# Fitting a minibinder to a flavodoxin-like domain

A surface that mixes oily side chains with charged and polar groups poses a chemical problem: a binder must cover the oily parts without leaving the polar ones cut off from both water and hydrogen-bond partners. Here that surface belongs to a flavodoxin-like domain-containing protein from the Asgard group, and the binder is a helical protein of 65 residues. All structures and binding effects are computed rather than measured, and may be mistaken.

Target: MIRCKTKTLVLYYSLSGRTKIVAEAIYAVVEKETEAELSELKDFTGDQLDNYDLVFVGAPCHDSDIAKPIKLLLEKIPENPQFKLACFVTHSCSPPEKGDYFASLFEQWVGKCSKTMEEVTTSKNINYVGYFRCMGAPSPAIENFIHTSIITDEKVFKEYVEDARKHPDELDIKNAQEFALKIIKESLS

Starting binder: GLPDAEVQAILDRELKASSSLRDQYAIIKRMIELTEDKNSALMRQLERQLEAVEAVIIEEYGSVN

Co-folded model of the target and the binder:
Amino acid sequence: MIRCKTKTLVLYYSLSGRTKIVAEAIYAVVEKETEAELSELKDFTGDQLDNYDLVFVGAPCHDSDIAKPIKLLLEKIPENPQFKLACFVTHSCSPPEKGDYFASLFEQWVGKCSKTMEEVTTSKNINYVGYFRCMGAPSPAIENFIHTSIITDEKVFKEYVEDARKHPDELDIKNAQEFALKIIKESLS
Amino acid sequence: GLPDAEVQAILDRELKASSSLRDQYAIIKRMIELTEDKNSALMRQLERQLEAVEAVIIEEYGSVN
């Protein structure tokens, strides 16, 4: 459909800036292929999401779930919207592929994020086209919480935190952009 | 009150089962109440844990409640 250009929104909430980094990476890809807007949630006033053909919504994982401001936004979406929806999440867990210990922590503290997206999109009959997640550096408060209550072994914590502080890294950015390209190709064809 | 070893065992089990910051906070507060020796290393650990989870709750929600 060469005559009509798809209108895309990249909408995000970010407290520490980690989710903003990923949102900007996605935007850099989608703006080349569509009529795209990038908006932080606090600046997003009055526009209906149905003004867009494709929406990427991004949040950090807070308190084991999609951060509350984005969760509230999702809950207000009317049934049967016209847009396709993709989600991206930043979190501070090590990849579950590293072993059973890290897989358990991921399920405990991040696993609900994808479940919330499945529940909301199913209940509202939203065309849900993708979910991306990557690690982001924890805040100092979150580091301290993890150190005191989650990963109390000093060697394990040191290895964790030295890695976590690097994220989102170059590979995370590459993966976010590949996700965006895949969504564009599959959703707009 | 309960001996330190018993409190630690309950704490480990209940924290592992929780995925809520507010539940973590409540669990730690209850362990502080249950701990027999208020001057022990465990008490200092529990106080550090309570401060840590409180700081995250404040960061993510603006207040503990």

Each design makes substitutions in the parent sequence, the best binder so far.

## Ser19→Val + Ser20→Ala + Arg22→Ile + Glu60→Arg

Problem: Do these substitutions render the binder less effective?

Solution: Yes, it is predicted to be far less effective. In the parent sequence, Ser19 touches target Ser64 and Gln108, and Glu60 meets target His62 and Asp63; Ser20 and Arg22 make little or no contact. The variant cannot be placed reliably on the target, and no single substitution can be blamed.

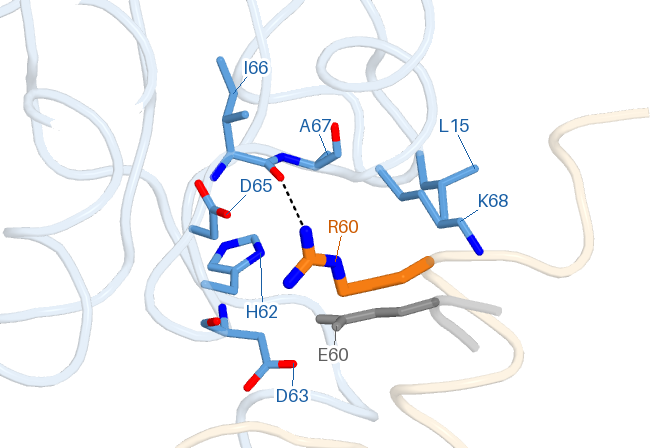
Glu60→Arg is shown near target His62, Asp63 and Lys68, with the old side chain gray, the new one orange and target residues blue. In every panel, a dashed line is a polar contact in that particular model; a bond that most other predictions lack is treated as absent in the text.

## Lys16→Thr

Problem: Suppose you are deciding whether to order the Lys16→Thr design. Does it bind the target more or less tightly than the parent sequence?

Solution: Neither; predicted binding is about the same, and the parent sequence stays. Both residues hydrogen-bond to target Gln108 through the backbone of the binder's first helix, which probably explains why the side chain matters little.

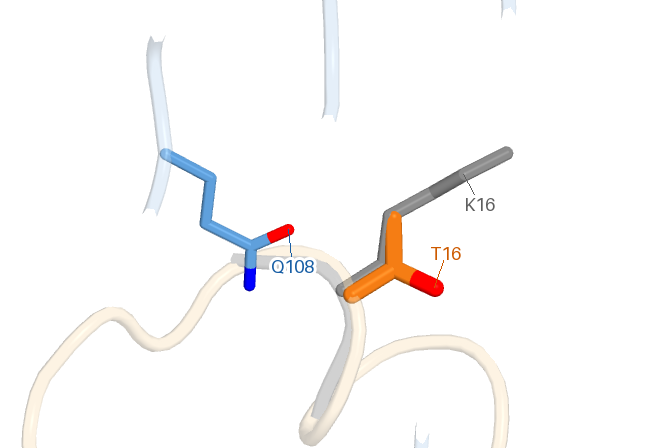
Lys16→Thr is shown beside target Gln108.

## Glu60→Asn

Problem: Does the Glu60→Asn design bind more tightly than the parent sequence?

Solution: No, modelled binding is essentially unchanged, so Glu60 stays. At this third-helix position, the shorter, neutral asparagine still rests against target His62 but loses the hydrogen bond to the backbone of target Asp63. Neither that bond nor the negative charge seems essential.

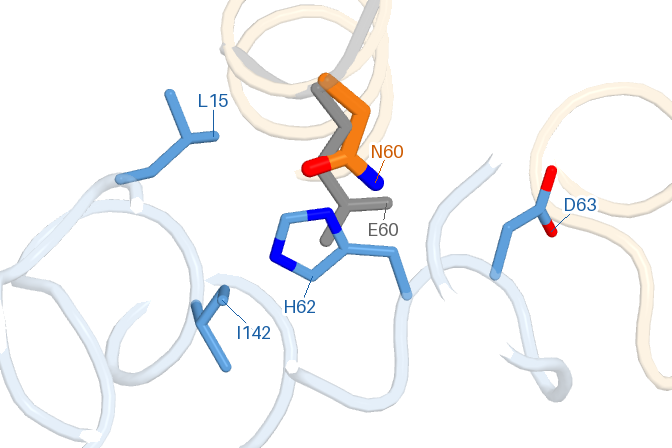
Glu60→Asn is shown with target Leu15, His62, Asp63 and Ile142.

## Ala55→Val

Problem: True or false: the Ala55→Val design binds less tightly than the parent sequence.

Solution: True, it is predicted to bind less tightly. Either residue only grazes target Ala141, but with valine, binder Ala52 loses contact with target Phe145. Branched valine suits helices less well than alanine and may disturb how the third helix sits.

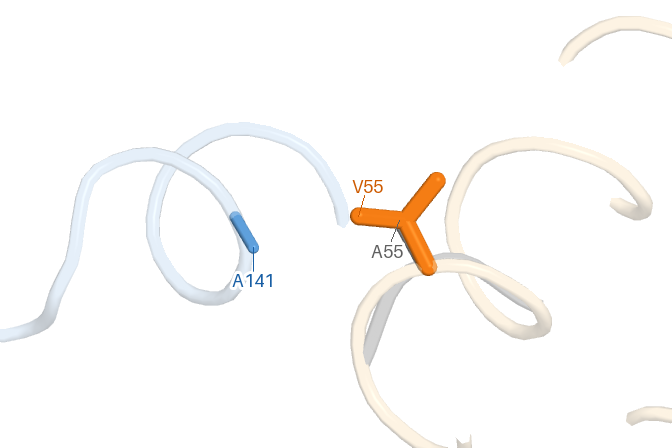
Ala55→Val is shown beside target Ala141.

## Leu15→Met

Problem: Would Leu15→Met strengthen the binder's grip?

Solution: Yes, it strengthens predicted binding, and Met15 enters the parent sequence. This first-helix position makes the same backbone hydrogen bond to target Gln108 before and after. Methionine is longer and more flexible than leucine, but the contacts do not explain the gain.

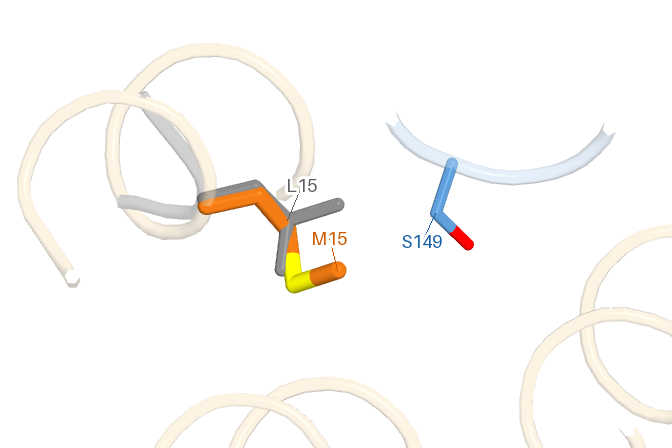
Binder Leu15→Met is shown near target Ser149.

## Lys16→Arg + Gln24→Thr + Tyr25→Arg + Glu60→Gln

Problem: Do these substitutions strengthen the binder's hold?

Solution: Yes, computed binding strengthens, and all four are carried forward. In the second helix, Thr24 lies against target Phe145, whereas the parent's Gln24 lies against target Trp109. Binder Met15 gains contact with target Ser149. Arg16 keeps the backbone bond to target Gln108, position 25 still makes no lasting contact, and Gln60 retains target His62 while losing the bond to Asp63. Threonine's methyl group may suit the aromatic ring, but no substitution can be credited alone.

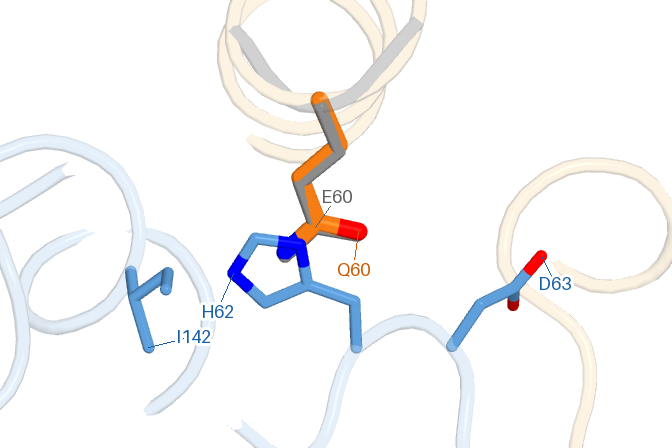
Glu60→Gln is shown with target His62, Asp63 and Ile142.

## Val56→Gln

Problem: Does Val56→Gln make the binder less effective?

Solution: Yes, it is expected to be far less effective. Val56, in the third helix, nestles against target Ala141, Ile142 and Phe145. With glutamine, no dependable bound structure emerges. A longer, polar side chain probably fits this hydrophobic patch poorly, since burying an amide is costly without hydrogen-bond partners.

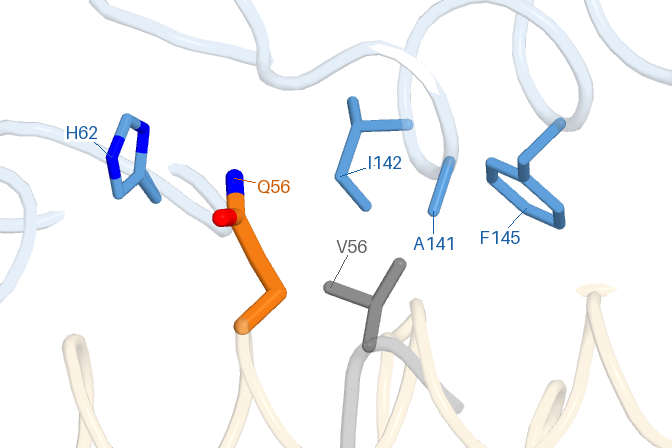
Val56→Gln is shown among target His62, Ala141, Ile142 and Phe145.

## Gln49→Leu + Glu59→Thr + Gln60→Glu + Tyr61→Lys

Problem: Does this design bind better or worse than the parent sequence?

Solution: Far worse; predicted binding drops sharply. In the parent's third helix, Gln49, Glu59 and Tyr61 hydrogen-bond to target Thr148, Ser139 and Asp63 respectively, while Gln60 touches target His62. Disrupting several polar contacts at once is a plausible cause, though the variant's placement is too uncertain to tell.

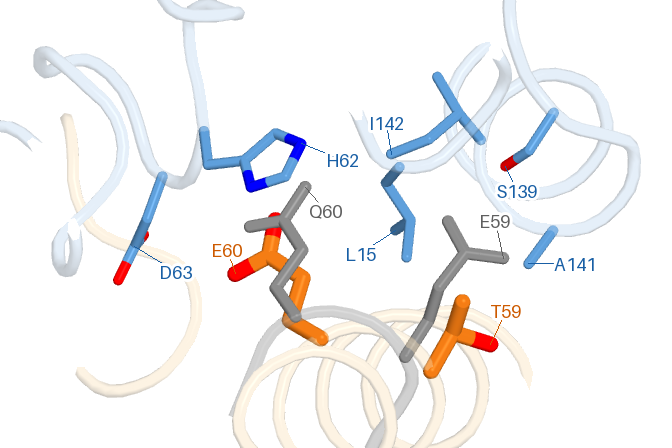
Gln60→Glu + Glu59→Thr are shown near target His62, Asp63 and Ser139.

## Arg16→Gln

Problem: Does the Arg16→Gln design bind more tightly?

Solution: No, computed binding is essentially unchanged, and Arg16 stays. The backbone hydrogen bond to target Gln108 fades to a glancing contact, suggesting again that position 16 is tolerant.

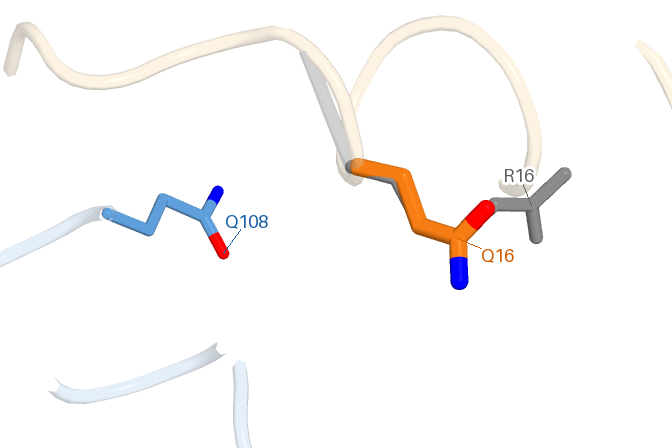
Arg16→Gln is shown beside target Gln108.

## Val56→Met

Problem: True or false: Val56→Met loosens binding.

Solution: True, predicted binding is far weaker. Methionine touches target Ala141, Ile142 and Phe145 just as valine does, so the contacts alone do not explain the loss. Since both glutamine and hydrophobic methionine fare badly, the likely requirement is valine's compact shape.

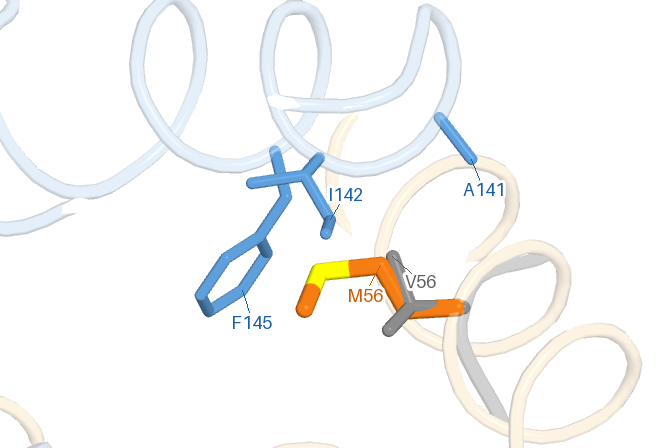
Val56→Met is shown against target Ala141, Ile142 and Phe145.

## Arg16→Asn + Gln49→Arg + Glu59→Arg + Gln60→Glu

Problem: Would these substitutions strengthen the binder's grip?

Solution: No, they greatly weaken the modelled grip. Arg59 keeps glutamate's contact with target Leu15 but loses its hydrogen bond to target Ser139, and Asn16 only brushes target Gln108. Positions 49 and 60 keep their partners. Elsewhere, binder Leu21 loses target Trp109 and binder Ala52 loses target Phe145. Reversing the charge at position 59 may contribute, but its effect is not isolated.

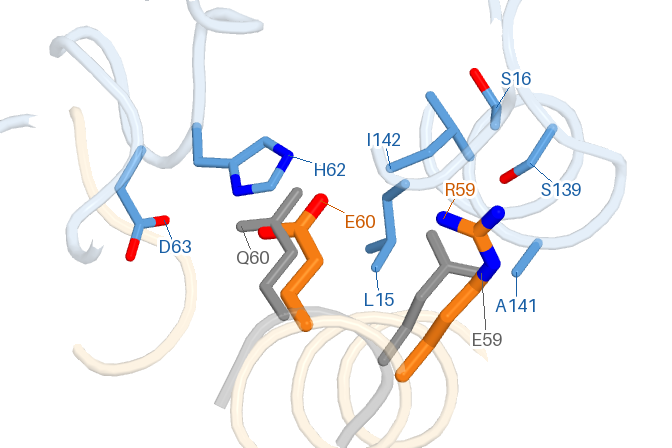
Gln60→Glu + Glu59→Arg are shown near target Leu15, His62 and Ser139.

## Arg16→Thr + Ser18→Tyr + Ser19→Met + Glu59→Tyr

Problem: Does this design hold the target more firmly?

Solution: No, predicted binding gets much weaker. The parent's Arg16, Ser18 and Ser19 make backbone hydrogen bonds to target Gln108 or Ser64, and Glu59 bonds to target Ser139. The variant finds no convincing position. Added bulk may crowd the binder's loop or its third helix, but these possibilities cannot be separated.

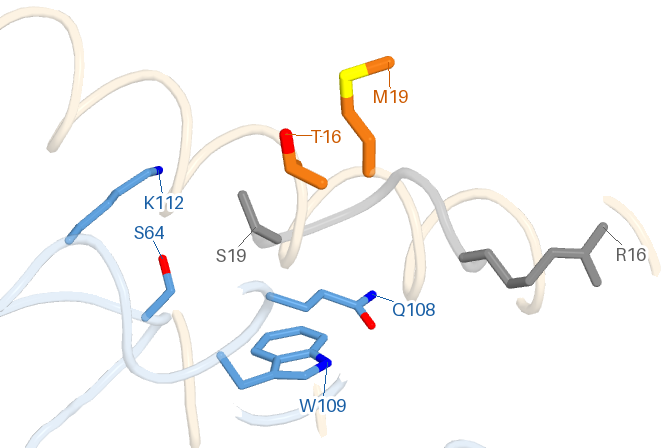
Ser19→Met + Arg16→Thr are laid onto the parent's pose near target Ser64, Gln108, Trp109 and Lys112.

## Ser20→Phe

Problem: Does Ser20→Phe render the binder less effective?

Solution: Yes, it is predicted to be far less effective. Ser20, in the loop, only skims target Asp63 and Trp109. Phe20 reaches target Phe145 and bonds through its backbone to Asp63, but the binder shifts. Its Asp4 and Asp12 form salt bridges with target Lys76 and Lys68, and its Leu11 meets target Leu72. Meanwhile, binder Met15 and Ser18 lose their bonds to target Gln108, and Met15 leaves target Ser149. The new contacts apparently cannot repay the displacement.

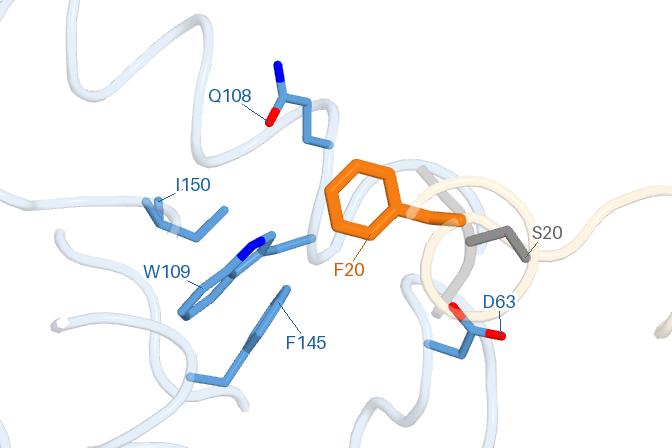
Ser20→Phe is shown with target Asp63, Gln108, Trp109 and Phe145.

## Ser18→Gly + Arg48→Lys + Ala55→Thr + Glu59→Asp

Problem: Does this design hold the target more or less firmly than the parent sequence?

Solution: Less firmly; computed binding drops. Gly18 keeps the backbone bond to target Gln108, position 48 still lacks a lasting contact, and Thr55, like alanine, grazes target Ala141. Asp59 loses the bond to target Ser139 and only brushes target Leu15 and Ala141. Aspartate may be too short, or branched threonine may behave like valine at position 55.

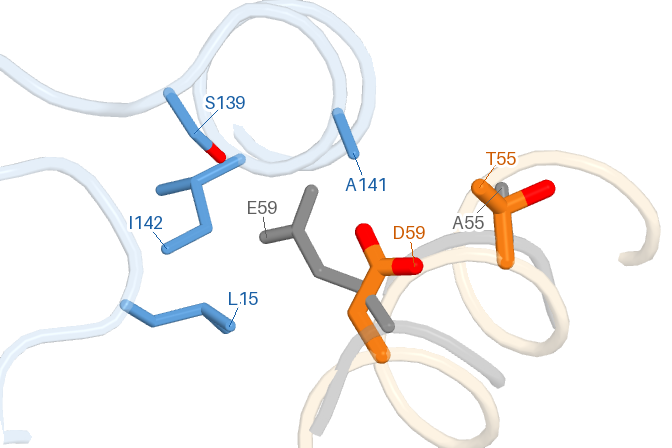
Glu59→Asp + Ala55→Thr are shown with target Leu15, Ser139, Ala141 and Ile142.

## Ser19→Leu

Problem: Does the Ser19→Leu design bind more tightly?

Solution: No, predicted binding is essentially unchanged, and Ser19 stays. Leucine gives up the loop's backbone bond to target Ser64 and serine's contact with target Gln108, only skimming target Ser64 and Lys112. Binder Gln60 gains a hydrogen bond to the backbone of target Asp63, which may compensate.

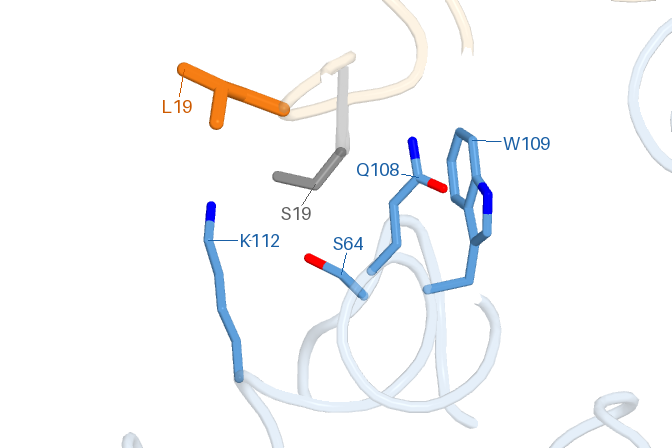
Ser19→Leu is shown near target Ser64, Gln108, Trp109 and Lys112.

## Leu15→Met + Lys16→Arg + Gln24→Thr + Tyr25→Arg + Glu60→Gln

The best design overall carries these five substitutions and is predicted to bind far better than the starting binder, with a confidently modelled interface.

Final binder: GLPDAEVQAILDREMRASSSLRDTRAIIKRMIELTEDKNSALMRQLERQLEAVEAVIIEQYGSVN

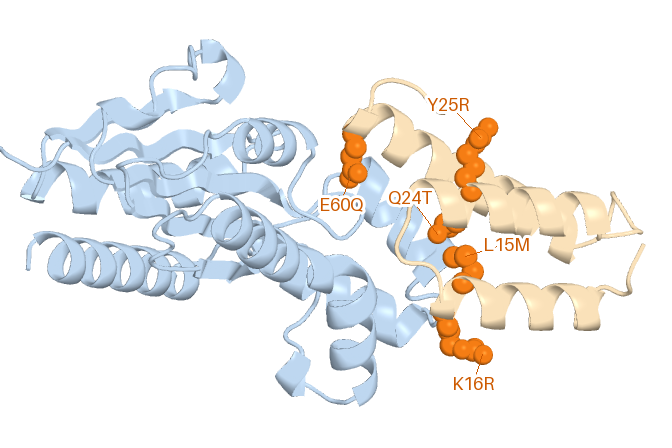
The final complex shows the target in pale blue and the binder in pale orange, with side chains that differ from the start as orange spheres.

The predictions favor a compact hydrophobic center, with binder Leu21, Ala52, Val53 and Val56, joined by Thr24, gathered around target Phe145. Position 56 appears to need valine's small, nonpolar shape. Around this center they favor methionine at 15, backbone bonds to target Gln108, and hydrogen-bonding side chains at binder Gln49, Glu59 and Tyr61, although those three are tested only in combinations. Binder positions 16, 19 and 60 tolerate some variety.

The predictions argue against longer side chains at 56, branching at 55, a bulky aromatic ring at 20, and combinations that replace Glu59.